The target is ribosomal RNA large subunit methyltransferase H.

Target sequence: MAVTLICVGKLKERFFTDAADEYLKRLRRLMPVTVIELPDEREPAAPSDALNDAVMRREGEKILQRIGAQDHVIAMCIDGKQVTSEGLAKKISSLFTEGKSNLTFIIGGSLGLHNSVIQRANERMSMSEMTFPHQLARVMLLEQLFRAAKINAGERYHK

Starting minibinder sequence: KKIKVIINAKGKRKVKVSARGLDIDVIADPNGAIVVTFYEENITMDDIKIEIEPNTEVIIIDEDGKEKRIKKSHN

Structure prediction before any mutation:
Amino acid sequence: MAVTLICVGKLKERFFTDAADEYLKRLRRLMPVTVIELPDEREPAAPSDALNDAVMRREGEKILQRIGAQDHVIAMCIDGKQVTSEGLAKKISSLFTEGKSNLTFIIGGSLGLHNSVIQRANERMSMSEMTFPHQLARVMLLEQLFRAAKINAGERYHK
Amino acid sequence: KKIKVIINAKGKRKVKVSARGLDIDVIADPNGAIVVTFYEENITMDDIKIEIEPNTEVIIIDEDGKEKRIKKSHN
Repeated sequence: MAVTLICVGKLKERFFTDAADEYLKRLRRLMPVTVIELPDEREPAAPSDALNDAVMRREGEKILQRIGAQDHVIAMCIDGKQVTSEGLAKKISSLFTEGKSNLTFIIGGSLGLHNSVIQRANERMSMSEMTFPHQLARVMLLEQLFRAAKINAGERYHK
Repeated sequence: KKIKVIINAKGKRKVKVSARGLDIDVIADPNGAIVVTFYEENITMDDIKIEIEPNTEVIIIDEDGKEKRIKKSHN
């Protein structure tokens, strides 16, 4: 099963880049993750609901162009179903056993994911009710993917 | 090994990135580069196959900074 992470926007701080690279490096032996980084859209100078929706829609179109019809898609969003680290590990293992070829996680830009992406997603997932910058959320998700891989391999890391 | 594939175009252009049995179809956008990162054991630039349309540039970079450029233009 191939695992892909689609992200909107660049990591703009070296400490985010270093952290993300470290978890990707640790993942390569257990569960390799391919990262697709899409350019973000410029936020409006004078935001409105309509202008913000247009930004999110354009970002969403780029995301949807990347998703295969057979992909199992998990959209990361605050109103998604919260999971434990064990729950995430079990979800990944279950999808692998069911014979899914591709598992795709999506993290939106600073304004979040457009409803068109949510409608395509097979499920919505939340790491926390708290709000985090999308760059930190990418690092956190990569850490949780590594943690899930360690749980599924039976290797000591998660206590 | 870490391999980055940086995709730029002057307009919407189709790009196919193939690696290790994974096919990634991308429509390049003039607003900024699309970056695909592979982080796998024993992956090399030779494992990356790129199919592009005219007016598209793709740069493949390994973790040592070695670059391979693939460019197609109308001439």

All structures and outcomes described here are computational predictions, and none has been tested experimentally.

The first step, p.Gly32Phe, replaces a binder loop glycine that only grazes the target's Pro39. Predicted binding is far weaker. The variant cannot be placed on the target reliably, so its contacts are unknown. The loop may lack room for an aromatic ring, or may depend on a backbone shape that glycine adopts easily.

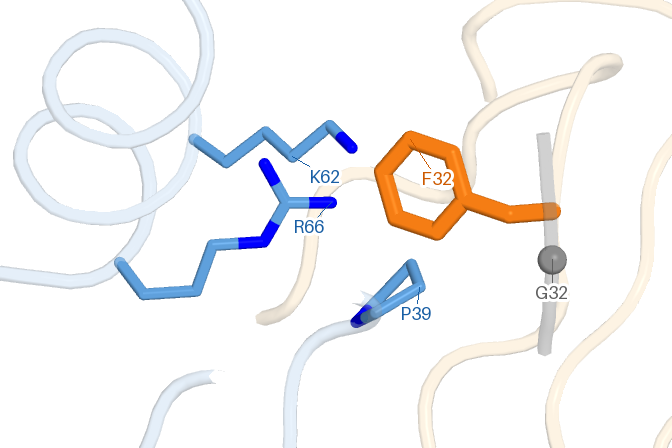
The p.Gly32Phe site, with the old residue in gray, the new one in orange, and target Pro39, Lys62 and Arg66 in blue. The close-ups each come from a single predicted structure, whose polar contacts are dashed; the text goes by what most predictions agree on, which may be fewer bonds.

In the binder's third strand, p.Leu22Ile alters a leucine in faint contact with target Ala2, Thr34 and Asn102. Predicted binding is essentially unchanged, and leucine stays. Isoleucine rests against Ala2, and binder Tyr39 gains a hydrogen bond to target Asp21, but these additions appear to be worth little.

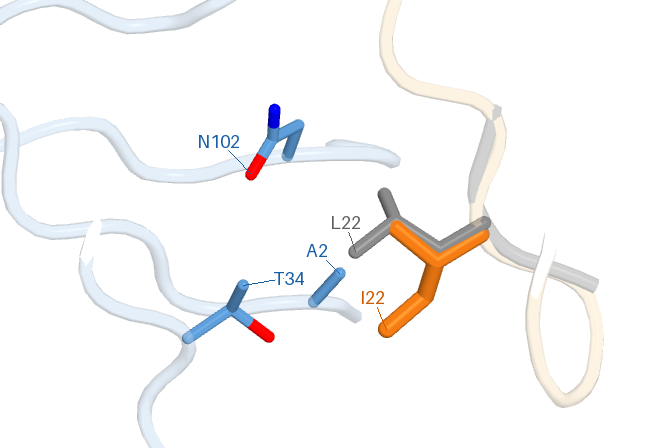
Replacement p.Leu22Ile beside target Ala2, Thr34 and Asn102.

The replacement p.Glu41Tyr removes a binder loop glutamate that lies against target Arg28. The predicted effect is neutral. Tyrosine finds no lasting partner, which suggests that the glutamate's contact contributes little. Elsewhere, binder Tyr39 gains a hydrogen bond to target Asp21, while binder Asp29 loses its packing against target Lys62.

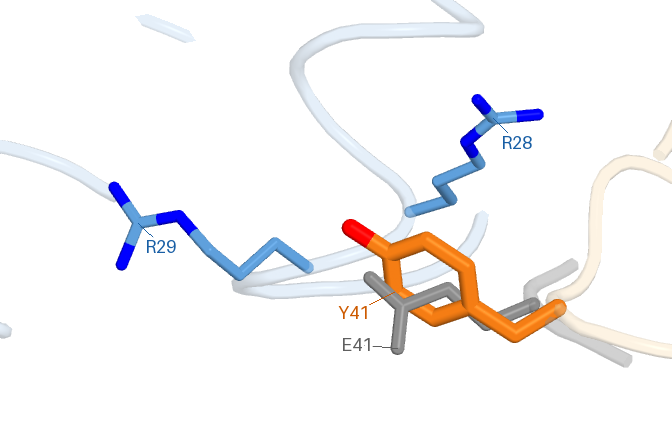
Replacement p.Glu41Tyr with target Arg28 and Arg29.

In the binder's fourth strand, p.Tyr39Arg exchanges a tyrosine that lies across the target's helical residues Asp21, Leu24 and Lys25. Predicted binding is sharply reduced. Arginine still reaches Leu24 and Lys25, but brings a positive charge close to target Lys25 and Arg28. Repulsion and loss of the ring probably both contribute, and a new salt bridge between binder Glu41 and target Arg28 does not compensate.

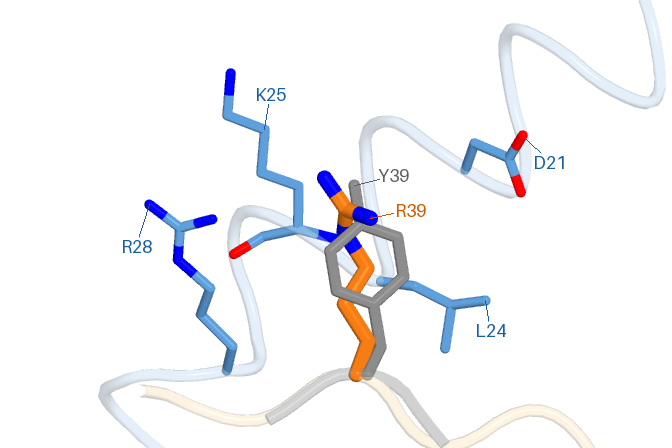
Replacement p.Tyr39Arg among target Asp21, Leu24, Lys25 and Arg28.

With p.Gly32Ala, the binder glycine that brushes target Pro39 receives a methyl group. The predicted effect is strongly negative. Alanine sits against Pro39, so the contacts alone do not explain the loss. Since small and large side chains both fare badly, the loop probably needs the conformational freedom or minimal size of glycine.

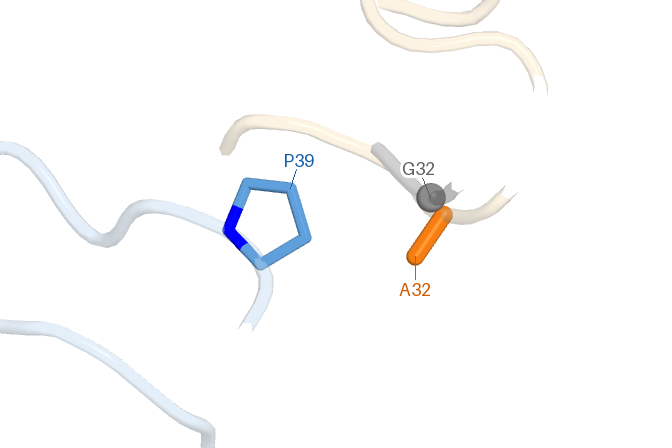
Replacement p.Gly32Ala next to target Pro39.

The next step, p.Ile27Ala, shortens a side chain on the binder's third strand that leans on target Gln65. Predicted binding hardly changes, and isoleucine is retained. Alanine only skims target Gln65 and Arg66, implying that bulk at this position matters little.

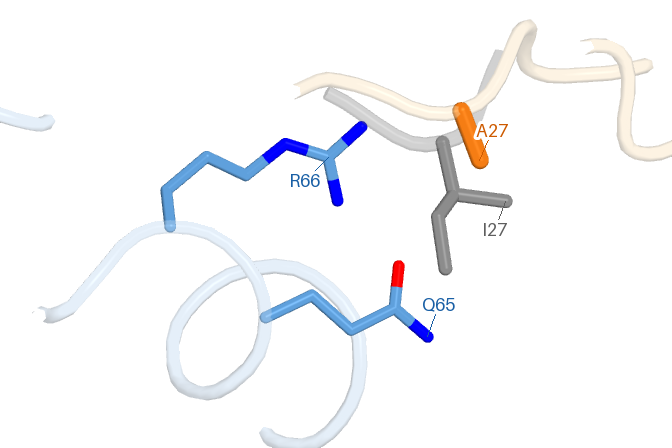
Replacement p.Ile27Ala with target Gln65 and Arg66.

At binder position 22, p.Leu22Tyr puts a phenol ring in place of the leucine loosely adjoining target Ala2, Thr34 and Asn102. Predicted binding stays about level. Tyrosine forms a hydrogen bond to Thr34, while binder Asp29 loses its packing against target Lys62. These changes may offset each other, or both may be minor.

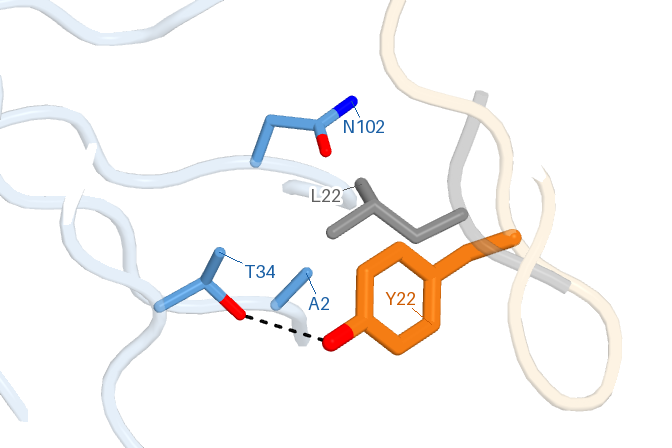
Replacement p.Leu22Tyr near target Ala2, Thr34 and Asn102.

The same leucine, with its marginal contacts to target Ala2, Thr34 and Asn102, is trimmed by p.Leu22Ala. The predicted effect is negligible, so the starting sequence remains the working design. Alanine makes no consistent contact with the target, supporting the view that leucine does little at this part of the interface.

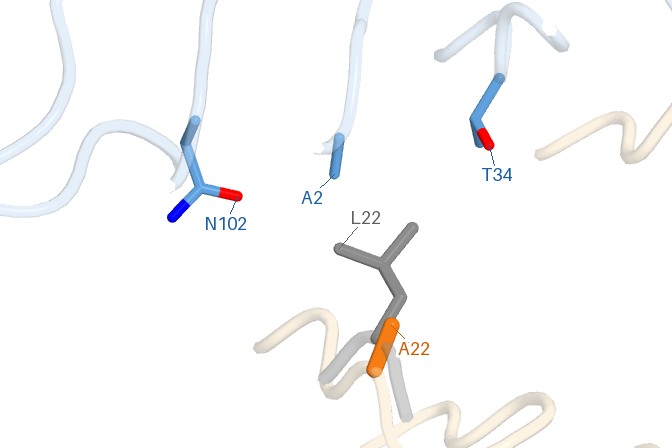
Replacement p.Leu22Ala with target Ala2, Thr34 and Asn102.

Further along the third strand, p.Val26Leu lengthens a binder side chain that rests on target Arg66. Predicted binding is stronger, and the replacement enters the working design. Leucine meets the same arginine, while binder Asp29 loses its packing against target Lys62. The longer side chain may fit better along the aliphatic stem of Arg66, although the contacts do not establish this.

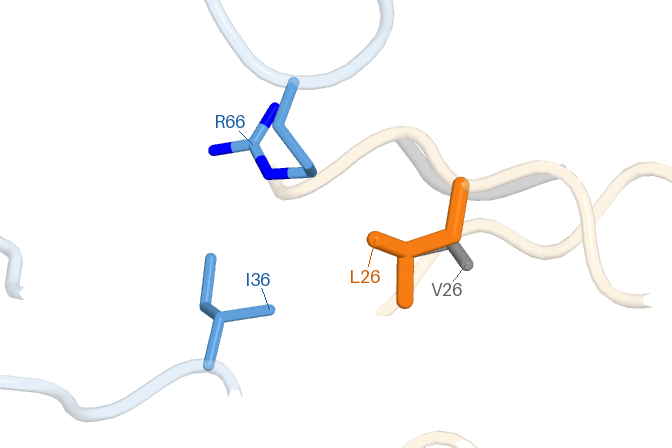
Replacement p.Val26Leu beside target Ile36 and Arg66.

On this background, p.Ile27Met gives the binder a flexible, unbranched side chain where isoleucine touches target Gln65. Predicted binding is effectively unchanged, and the replacement is not kept. Methionine maintains the packing and adds a backbone hydrogen bond to Gln65. Binder Tyr39 and Glu40, however, lose their respective contacts with target Arg28 and Pro32, perhaps cancelling any benefit.

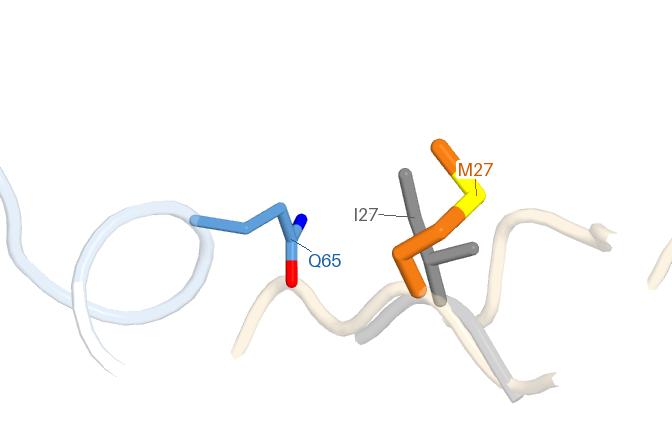
Replacement p.Ile27Met next to target Gln65.

At the binder's amino terminus, p.Lys1Gly removes a lysine that scarcely reaches target Arg28. The predicted effect is positive, and glycine is carried forward. It forms a backbone hydrogen bond to Arg28, which also gains a salt bridge with binder Glu63. Binder Tyr39 acquires a hydrogen bond to target Asp21, although binder Glu40 leaves target Pro32. Removing a positive side chain plausibly lets this end of the binder approach the arginine.

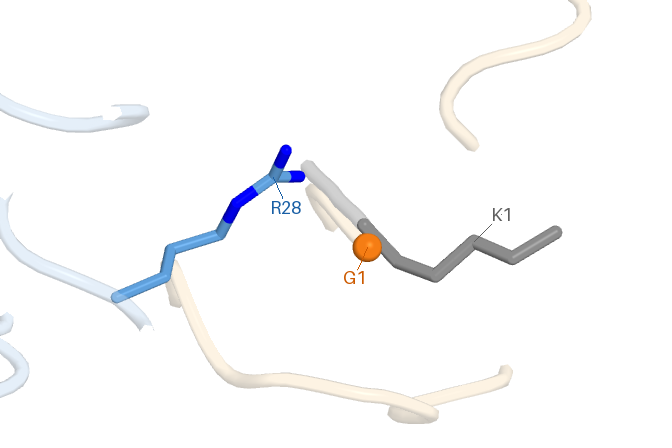
Replacement p.Lys1Gly with target Arg28.

The replacement p.Asp29Leu puts a hydrophobic residue in a binder loop where aspartate forms a salt bridge with target Lys62. Predicted binding is reduced, so aspartate stays. Leucine lies against the lysine but cannot pair with its charge, a likely cause of the decline. More distant losses may add to it, as binder Gly1 and Tyr39 lose contacts with target Arg28, and binder Glu41 with target Arg29.

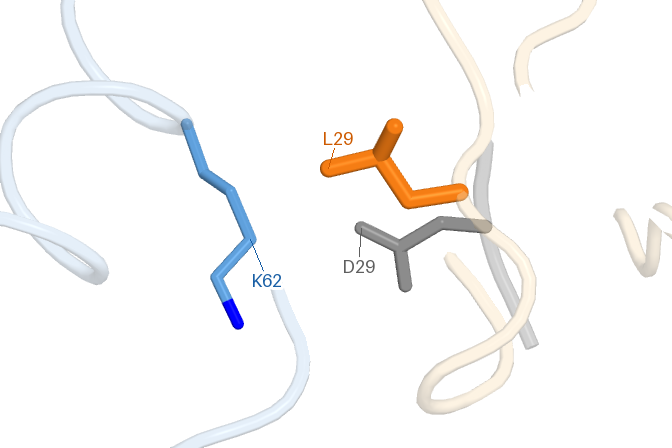
Replacement p.Asp29Leu beside target Lys62.

With p.Leu22Lys, a charged amine enters the binder position where leucine lightly touches target Ala2, Thr34 and Asn102. Predicted binding is improved, and lysine joins the working design. It forms hydrogen bonds to target Thr4 and Asn102, suggesting that its length and flexible polar tip reach partners that isoleucine, tyrosine and alanine miss.

Other shifts may contribute. Binder Tyr39 gains backbone pairing with target Val33, binder Glu40 returns to target Pro32, and binder Glu63 adds a salt bridge with target Lys25. Meanwhile, binder Tyr39 and Glu41 cease to lie against target Arg28.

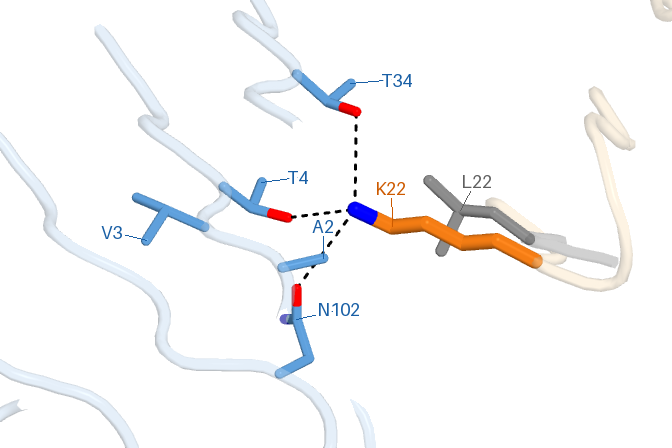
Replacement p.Leu22Lys among target Ala2, Val3, Thr4, Thr34 and Asn102.

The next step is p.Tyr39Leu, at a binder tyrosine that now hydrogen-bonds to target Asp21, covers target Leu24 and Lys25, and pairs with the backbone of target Val33. Predicted binding is much weaker, and tyrosine is retained. Leucine preserves the Leu24 contact and backbone pairing but loses Asp21 and Lys25. The bond from binder Gly1 to target Arg28 and the bridge from binder Glu63 to target Lys25 also disappear. As neither arginine nor leucine substitutes well, the site seems to favor a broad ring with an uncharged polar tip.

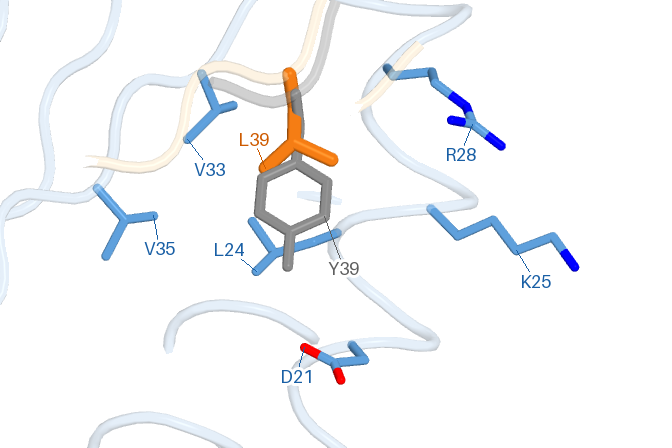
Replacement p.Tyr39Leu with target Asp21, Leu24, Lys25, Arg28, Val33 and Val35.

In the adjoining binder loop, p.Glu41Thr replaces the glutamate now resting on target Arg29. Predicted binding is about the same, leaving the working design as it is. Threonine makes only glancing contact with target Arg28 and Arg29. Binder Tyr39 regains Arg28, while binder Lys22 loses its hydrogen bonds to target Thr4 and Asn102, a caution against attributing the lysine's benefit to those bonds alone.

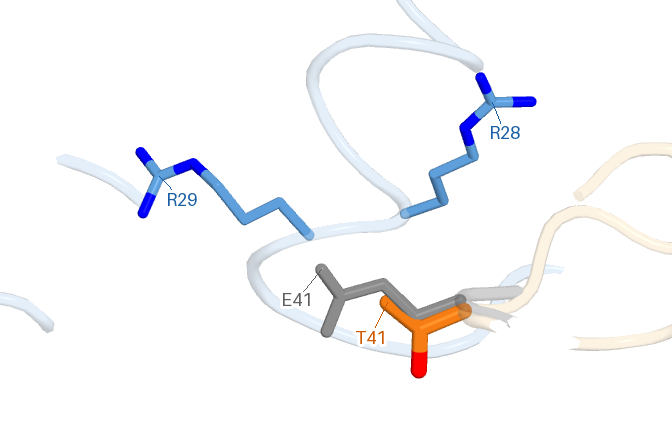
Replacement p.Glu41Thr near target Arg28 and Arg29.

In the third strand, p.Ile24Val takes a carbon from a binder side chain that contacts target Ile36 and Arg66. The predicted effect is neutral, and isoleucine stays. Valine keeps only the Arg66 contact, so reaching Ile36 from this position appears dispensable.

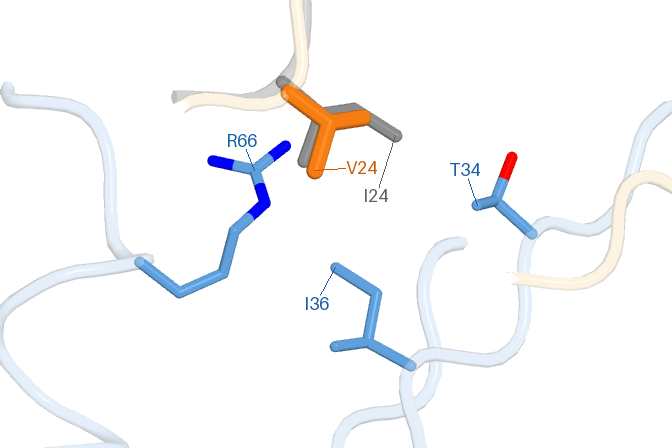
Replacement p.Ile24Val beside target Thr34, Ile36 and Arg66.

The replacement p.Asn31Asp adds a negative charge at a binder loop position on the fringe of target Pro39, Glu41 and Lys62. Predicted binding is practically unchanged, and asparagine is kept. Aspartate settles against Lys62 and forms a salt bridge with it, but also approaches the target's negatively charged Glu41. Attraction and repulsion may roughly balance.

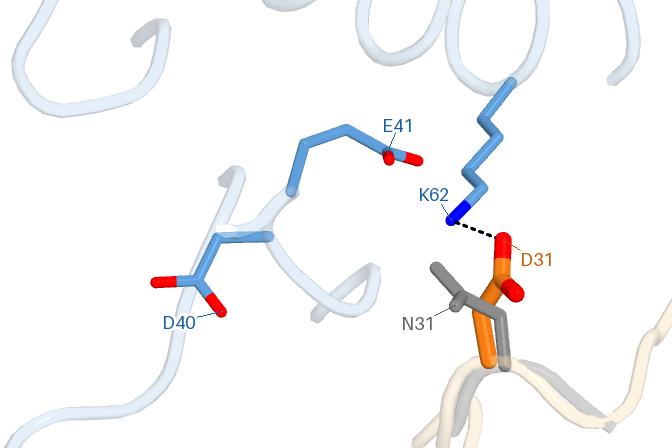
Replacement p.Asn31Asp with target Asp40, Glu41 and Lys62.

The best design of the series carries p.Val26Leu, p.Lys1Gly and p.Leu22Lys. Its predicted binding is far stronger than that of the starting design, and its interface is modelled with confidence.

Final sequence: GKIKVIINAKGKRKVKVSARGKDIDLIADPNGAIVVTFYEENITMDDIKIEIEPNTEVIIIDEDGKEKRIKKSHN

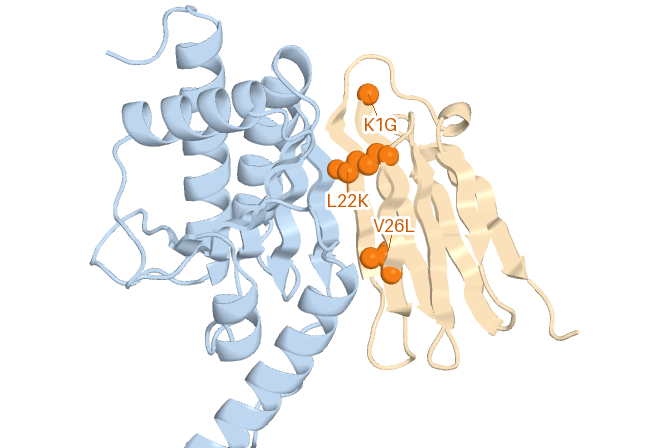
The whole final complex, with the target in pale blue, the binder in pale orange, and side chains that differ from the start as orange spheres.

The predictions favor a binder that extends the target's β-sheet, with the backbones of binder Val35, Thr37 and Tyr39 paired to target Glu37, Val35 and Val33, respectively. Alongside them, hydrophobic binder residues Ile34, Val36 and Phe38 cover target Leu38, Ile36 and Thr34, although no step tests these side chains. Among the binder positions varied, Tyr39 and Gly32 are the most sensitive: the first appears to need an aromatic side chain with a polar tip against the target helix, and the second no side chain at all.

Around this core, predicted binding benefits from leucine at binder position 26 against target Arg66, a long hydrogen-bond donor at 22 toward target Thr4 and Asn102, an acidic residue at 29 near target Lys62, and glycine in preference to lysine at 1. Binder positions 24, 27, 31 and 41 tolerate the replacements tried. The predictions argue against enlarging Gly32, giving up the ring of Tyr39, making position 29 hydrophobic, or bringing positive side chains close to the target's Lys25 and Arg28.